# A helical minibinder against a DUF7660 domain

A tyrosine on a loop was the landmark of this site on the DUF7660 domain-containing protein. Beyond it lay a helical surface rich in acidic residues, and the end of the target chain. The structures and effects described here come from a structural model and are plausible predictions that have not been checked by experiment.

Target sequence: MTMELESYLDKVIDEASFLEFARALQADKADEDRSEKKNPSNPYSHGCNGWQNTTIEGFLESAAAWAEDCDFGEALEPNANPWKKFALFLYGGKIYE

Starting binder, 84 residues: GERARRVELRRRGRLVRKLSRPFAERMVAARGDPGEIARILRDDTPLIMERLLDTFPDYTPAEALRDFAASAPREIAEVLRAAQ

Backbone model:
Amino acid sequence: MTMELESYLDKVIDEASFLEFARALQADKADEDRSEKKNPSNPYSHGCNGWQNTTIEGFLESAAAWAEDCDFGEALEPNANPWKKFALFLYGGKIYE
Amino acid sequence: GERARRVELRRRGRLVRKLSRPFAERMVAARGDPGEIARILRDDTPLIMERLLDTFPDYTPAEALRDFAASAPREIAEVLRAAQ
């Protein structure tokens, strides 16, 4: 039984929990890629897990835009520690349109 | 406020560009085939507009179409340049 990605994000407080999130994020993308291979979405929709970016360049652009727009996570979680901020940054790479 | 409007415009531009790129790739792949080009224009444009208007409630159809019409030719040129 795999926890939802957001549950891993919620738990990030240190290096170990950050790495758990990072691995969950990787697995979430891999799962979407498998589902897209089996049942492709139209080219303008996001996949079943909600990934908004399909390239490394797009992921980084969205993560940076998210960080700029939400003040590196302060808008969501004021005073989050650096591991949580980094996790929020990576999560923005997935979800930020 | 001014910051909120700037963020909104950036978000619109990012999404328009993200949707314009696969459209441009399909158009470049279809070059030399007028029937396929027509099919892409007819079938893809409504999907793109739906995504833009669903994502941004205050985006008007006229604004979204204007932004897409500006973005798509730039992406087509970029796809062609990258193919050299």
């Amino acid at each position: 039984m795999t926890m939802e990605l957001e549950s891993y994000l919620d738990k990030v407080i240190d290096e170990a929990s950050f790495l758990e999130f990072a691995r969950a994020l990787q697995a979430d993308k891999a799962d979407e890629d498998r589902s897209e291979k089996k049942n492709p979405s139209n080219p303008y929709s996001h996949g079943c897990n909600g990934w908004q970016n399909t390239t490394i360049e797009g992921f980084l652009e969205s993560a940076a835009a998210w960080a700029e727009d939400c003040d590196f996570g302060e808008a969501l979680e004021p005073n989050a520690n650096p591991w949580k901020k980094f996790a929020l940054f990576l999560y923005g790479g997935k979800i930020y349109e | 406020g001014e910051r909120a409007r700037r963020v909104e415009l950036r978000r619109r531009g990012r999404l328009v560009r993200k949707l314009s790129r696969p459209f441009a790739e399909r158009m470049v792949a279809a070059r030399g085939d007028p029937g396929e080009i027509a099919r892409i224009l007819r079938d893809d444009t409504p999907l793109i507009m739906e995504r833009l208007l669903d994502t941004f409630p205050d985006y008007t159809p006229a604004e979204a179409l204007r932004d897409f019409a500006a973005s798509a030719p730039r992406e087509i040129a970029e796809v062609l340049r990258a193919a050299q």

In the starting model, binder residues L19, P22 and F23 of helix 1 and D44, L47 and I48 of helix 2 surrounded that tyrosine, target Y44. Earlier in helix 1, a row of arginines faced the target's E61, E68, D69 and Y96. Every mutation below was in the binder, and each candidate was compared with the reference, the best design up to that point.

## The acidic helix and the tyrosine loop

V7I increased predicted affinity and became part of the reference. Valine had rested against target D69, and isoleucine kept that contact with an extra carbon, perhaps filling the space more closely. Farther away, binder T55 began to pack against target E97.

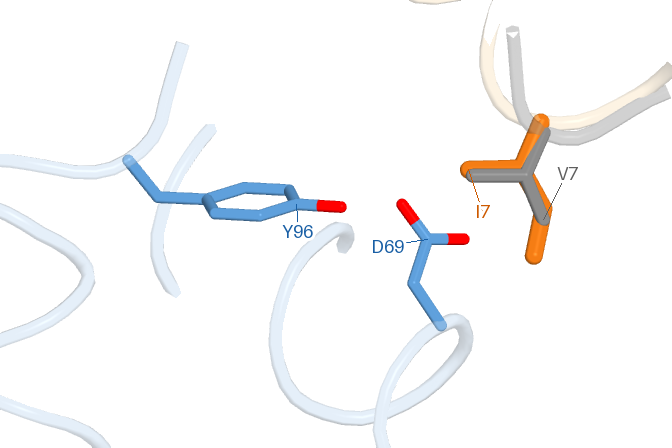
V7I beside target D69 and Y96, with the old side chain gray, the new one orange and target residues blue. Dashes in these pictures mark polar contacts in a single prediction; the description keeps to bonds found in a majority of the models.

L19Y was strongly disfavored by the calculation. Like leucine, tyrosine packed against target Y44, and it added a hydrogen bond to that residue's backbone. Binder K18 and R26 gained contacts too, but R51 lost its hydrogen bond to target Q52, and T55 left target E97. The larger ring may have shifted the binder at a cost the new contacts could not repay.

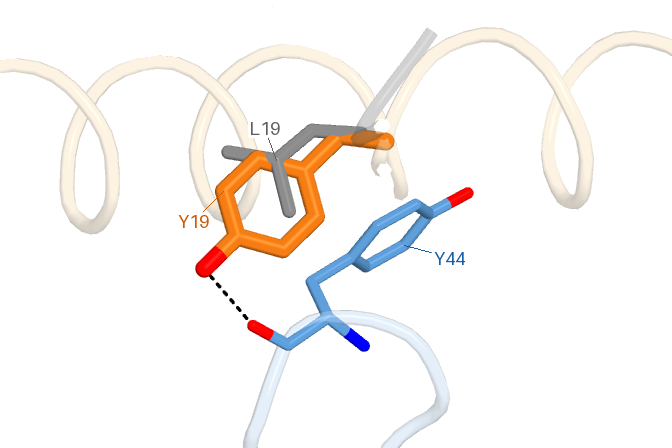
L19Y next to target Y44.

Together, R11I, L19M, F23Y and L47Q sharply lowered predicted affinity, and the model could not place the binder reliably. In the reference, R11 had lain against target Y96 and hydrogen-bonded to the E97 backbone, while the other three touched target Y44. Disturbing both regions may have been too much, although no single mutation could be blamed.

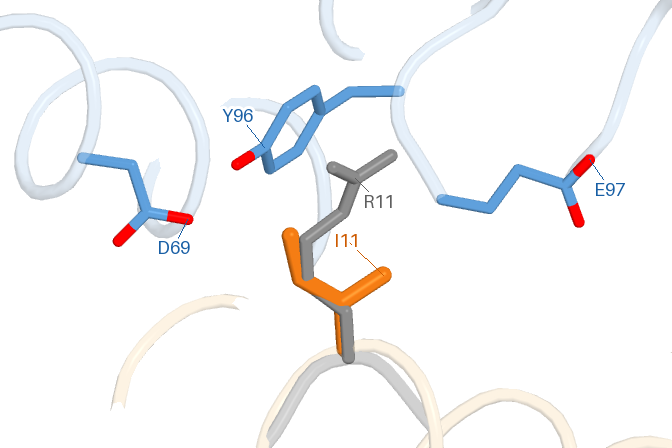
R11I near target D69, Y96 and E97, with the candidate laid onto the reference pose.

With P22I, predicted affinity rose, and the mutation was kept. Proline had touched only target Y44, whereas isoleucine reached P43 as well, and binder R26 also settled against P43. The branched hydrocarbon probably covered more of the loop. Removing a proline may also have steadied helix 1, since proline cannot donate a backbone hydrogen bond.

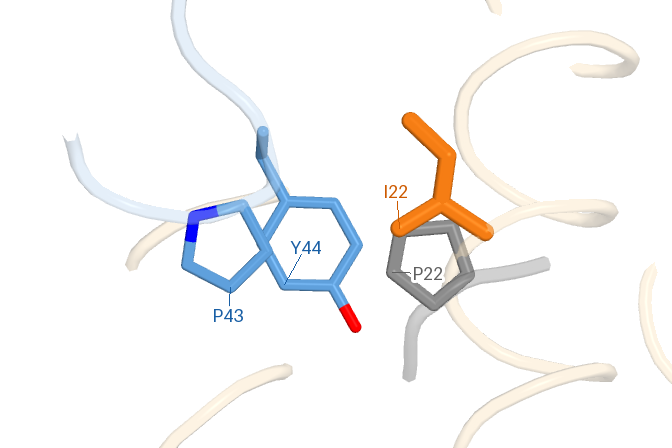
P22I beside target P43 and Y44.

## The middle of helix 1

R14N was predicted to destabilize the complex. Arginine had packed on target A65 and, in this reference, formed a salt bridge with D69. The short, neutral asparagine did neither and only grazed target E97. Binder K18 also lost a hydrogen bond to the backbone of target Q52, and T55 lost its packing on E97.

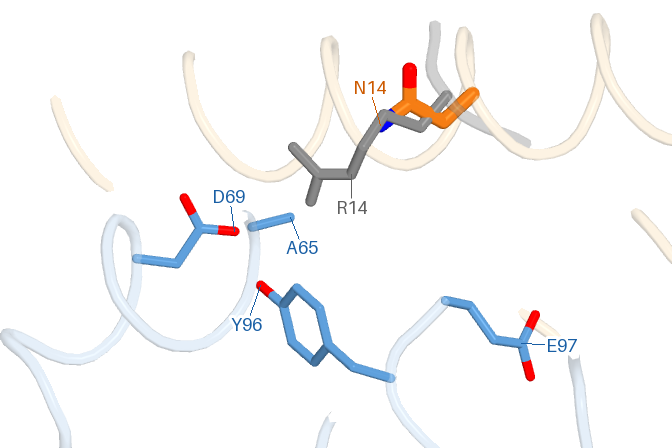
R14N among target A65, D69, Y96 and E97.

Predicted affinity fell with the combination R14K, R17A, F23M and R26M. Lysine stayed positive but paired with target E61, leaving A65 and D69, while alanine gave up the salt bridge R17 had made to E61. The methionines retained the packing on target Y44 and P43. Binder K18 gained a salt bridge to target E97, but R11 lost its bond to that residue's backbone. The rearranged charge pairs were a plausible, though not isolated, cause.

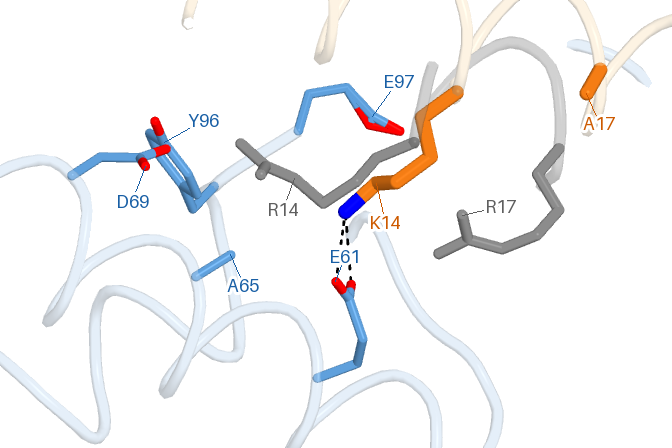
R14K and R17A facing target E61, A65, D69, Y96 and E97.

K18S alone produced a large decrease in predicted affinity. Lysine had hydrogen-bonded to the backbone of target Q52, and serine made no lasting contact. It was probably too short to reach, and it also removed a positive charge from an acidic neighborhood.

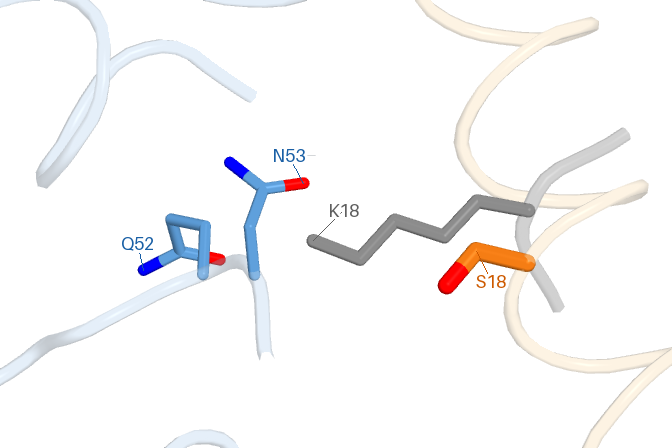
K18S near target Q52 and N53.

## Helix 2 and the ends of the interface

The calculation favored G32N, I40L, I48V and T55K together, and all four were carried forward. Positions 32 and 40 had no stable target contact before or after, and V48 packed on target Y44 as isoleucine had. K55 lay against target E97 like the threonine before it, while binder K18 gained a salt bridge to E97. More positive charge near this glutamate was a reasonable explanation, but the credit belonged to the set.

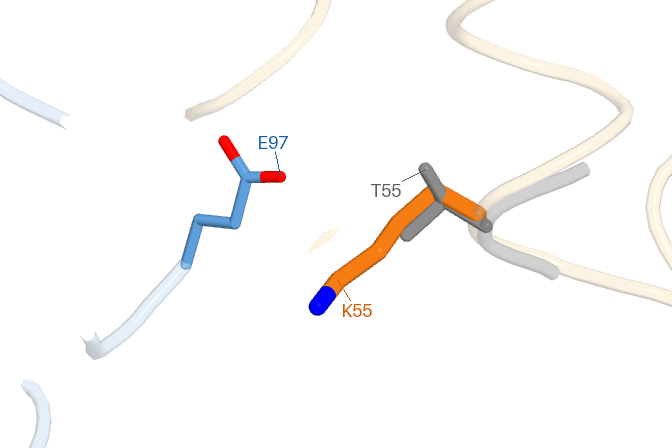
T55K beside target E97.

A candidate combining I7V, I22P, N32G and P73A was predicted to destabilize the complex greatly. The first three restored starting residues. V7 still touched target D69, but P22 held only Y44 and lost P43. Positions 32 and 73 remained away from the target. The loss agreed with the earlier gains from each isoleucine, although the other mutations could have contributed.

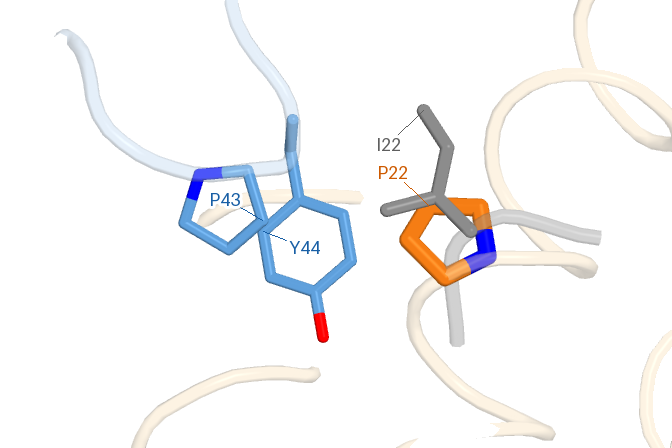
I22P next to target P43 and Y44.

## Position 14 and its partners

R14Q decreased predicted affinity. Glutamine packed against target E61 in place of arginine's contacts with A65 and D69. Like asparagine, it had no charge to offer a carboxylate, and its extra length did not recover the original contacts.

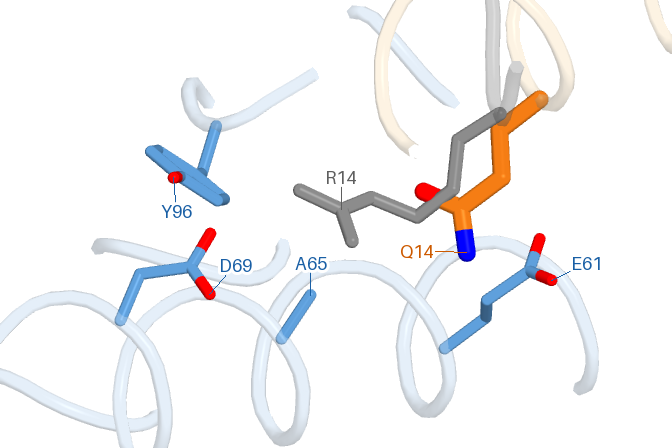
R14Q among target E61, A65, D69 and Y96.

When R14Q was combined with R17E, D44A and V48E, predicted affinity fell steeply and no dependable binding arrangement emerged. In the reference, R17 had paired with target E61, binder D44 had hydrogen-bonded to target Y44, and V48 had packed against that tyrosine. The mutations would have put like charges together at E61 and replaced a hydrocarbon beside the ring with a carboxylate, either of which might have been costly.

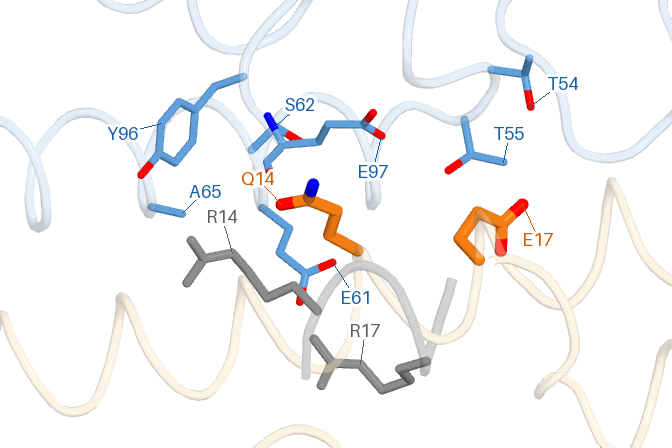
R14Q and R17E near target E61, S62, A65, Y96 and E97, with the candidate laid onto the reference pose.

The set R14H, R26K, D44E and K55R was heavily disfavored by the calculation. Histidine left target A65 and D69 to pack against and hydrogen-bond with E61, and binder R17 lost its salt bridge there. The three conservative replacements kept their partners, and R55 even added a bond to the target E97 backbone, but binder I22 lost target P43. Every replacement of R14 that could be placed had abandoned A65 and D69, suggesting that this spot needed arginine's reach and broad charged tip.

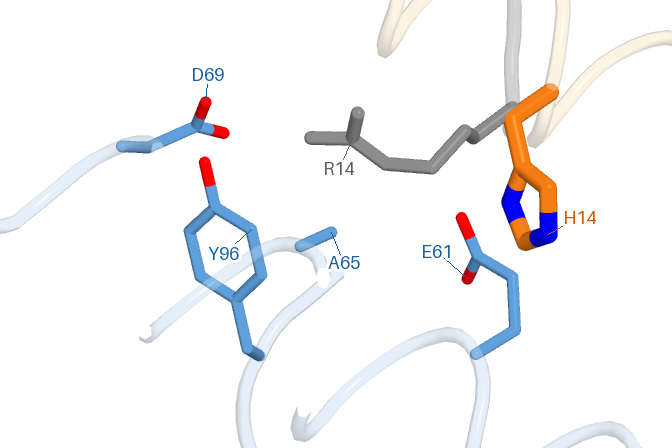
H14, from the R14H mutation, among target E61, A65, D69 and Y96.

## Along the length of helix 1

Predicted affinity dropped far below the reference with R3N, R10H, F23N and D44I. R3 had bonded to the backbone of target E68 and D69 and paired with D71, whereas asparagine held none of them. H10 made a hydrogen bond to target D69 where arginine had made a salt bridge. At target Y44, N23 packed and added a hydrogen bond, but I44 lost aspartate's bond and scarcely reached the ring. Binder R14 moved from D69 toward target E61, S62 and Y96, and K18 lost E97. The loss of so much charge pairing probably contributed.

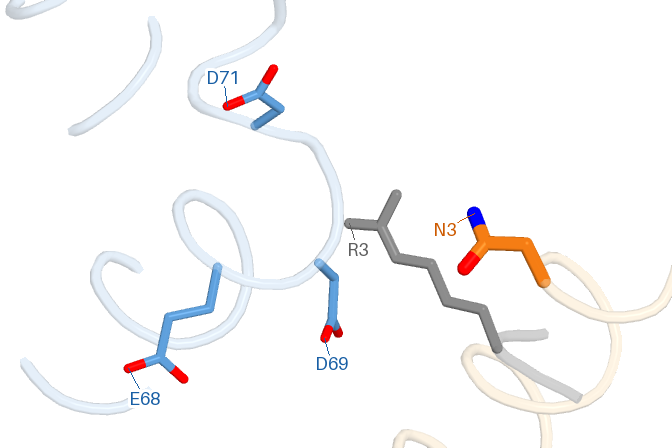
R3N near target E68, D69 and D71.

R17P was disfavored by the calculation. The salt bridge to target E61 disappeared, and proline made no steady contact in its place. Binder K18 gained a hydrogen bond to target N53, apparently too little to compensate. A proline might also have strained the helix.

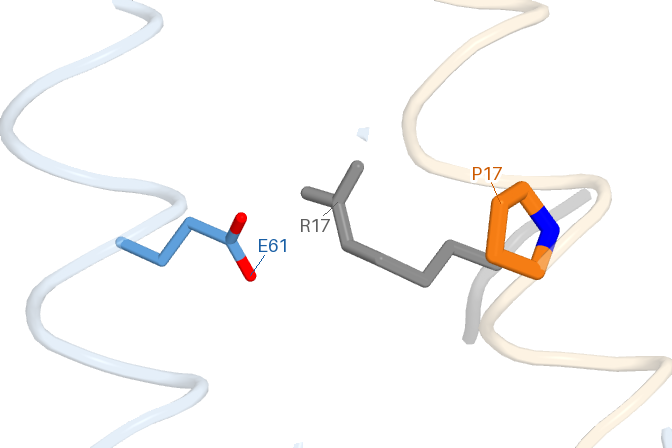
R17P opposite target E61.

With R11M, predicted affinity decreased. Methionine still lay against target Y96 but lost arginine's hydrogen bond to the E97 backbone. The comparison suggested that packing was only part of this position's job, and that the charged, hydrogen-bonding tip mattered too.

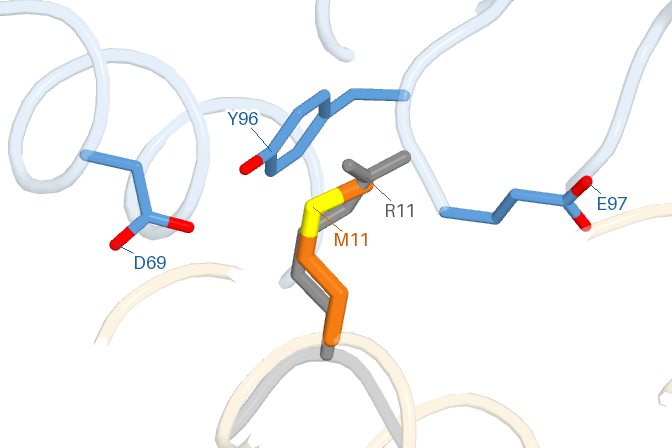
R11M beside target D69, Y96 and E97.

R3E, R17D, I22M and L47F together were predicted to destabilize the complex severely. Both new acids lost the arginines' contacts, at target E68, D69 and D71 and at E61 respectively, as might be expected from charge repulsion. M22 kept target Y44 but lost P43. F47 touched target N42 as well as Y44, and binder K18 bonded to target N53, but these additions did not rescue the candidate.

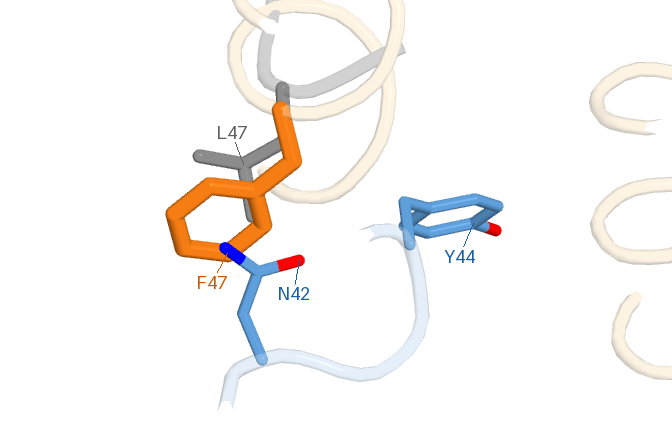
L47F next to target N42 and Y44.

## The loop and the target's C-terminus

For R11L, K18D, F23N and D44E, predicted affinity fell a long way, and the binder's position was left uncertain. Leucine could not supply R11's hydrogen bond to target E97, and aspartate reversed the charge of K18, which had paired with E97 and bonded to the Q52 backbone. The other mutations altered the surroundings of target Y44. The result was consistent with the separate losses at positions 11 and 18, though the new contacts could not be assessed.

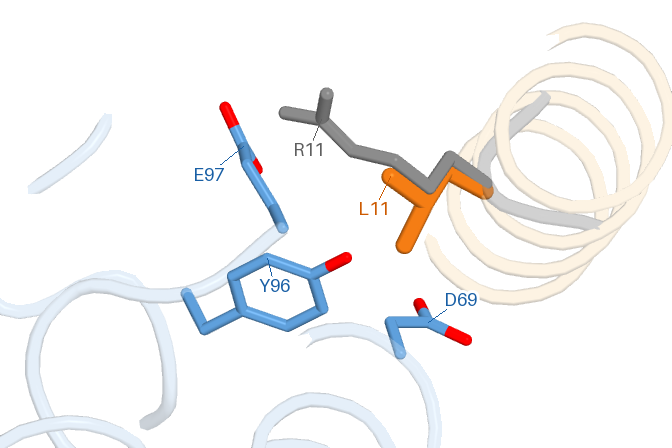
R11L near target D69, Y96 and E97, with the candidate laid onto the reference pose.

R26V lowered predicted affinity. Both arginine and valine packed against target P43, so the contacts did not explain the difference. Valine's weaker tendency to form a helix was one possibility.

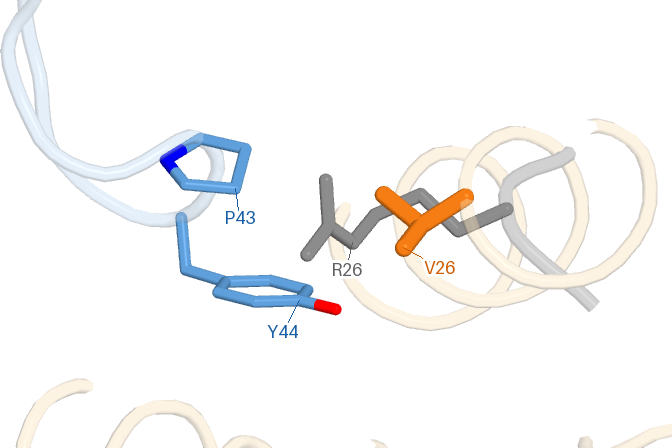
R26V beside target P43 and Y44.

The calculation strongly disfavored R10K, L19Y, R26E and K55E in combination. K10 preserved the salt bridge to target D69 and Y19 still packed on target Y44, but E26 hardly touched P43. E55 brought a negative charge close to target E97, and binder K18 lost its salt bridge there. Repulsion was a likely contributor, but L19Y had already been costly by itself.

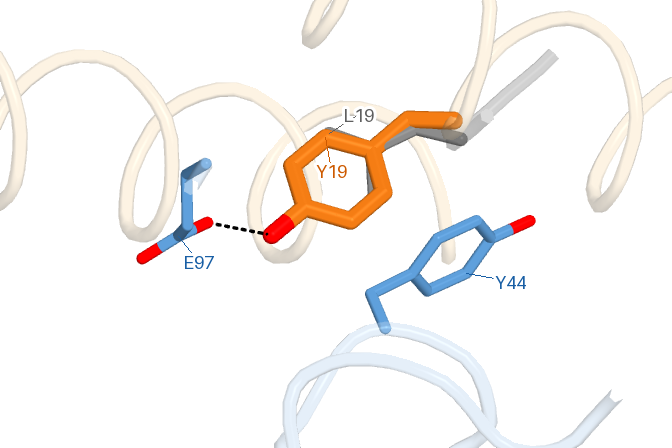
L19Y with target Y44 and E97.

## What the site asked of a binder

The best design carried V7I, P22I, G32N, I40L, I48V and T55K. Its predicted affinity was far higher than that of the start, and its interface was modelled with confidence.

Final binder: GERARRIELRRRGRLVRKLSRIFAERMVAARNDPGEIARLLRDDTPLVMERLLDKFPDYTPAEALRDFAASAPREIAEVLRAAQ

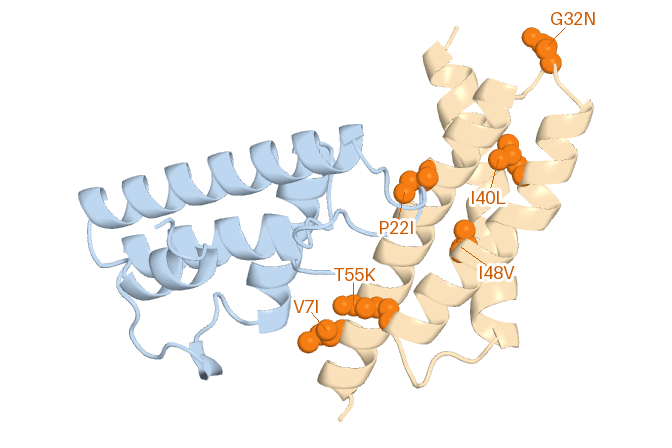
The final complex, with the target pale blue, the binder pale orange and side chains that differ from the start as orange spheres.

Around target Y44, the predictions favored a mostly hydrophobic lining of binder L19, I22, F23, L47 and V48, with D44 providing a hydrogen bond. Isoleucine at 22 and arginine at 26 extended the cover to target P43. Binder R51, never varied, tied the Y44 backbone to target Q52 and E97. Evidence for positions 23, 44, 47 and 48 came only from combined mutations.

Elsewhere, the predictions favored long, positive side chains. Binder R3, R10, R14 and R17 met the target's acidic stretch from E61 to D71, with I7 packed against D69, while R11, K18 and K55 gathered around target Y96 and E97. Single mutations gave the clearest support to I7, R11, R14, R17, K18, I22 and R26.

The calculations argued against tyrosine at 19, proline at 17 or 22, valine at 26, and neutral replacements at 11, 14, 17 or 18. Every candidate that placed an acid opposite the target's carboxylates also had much lower predicted affinity, although each carried other mutations as well.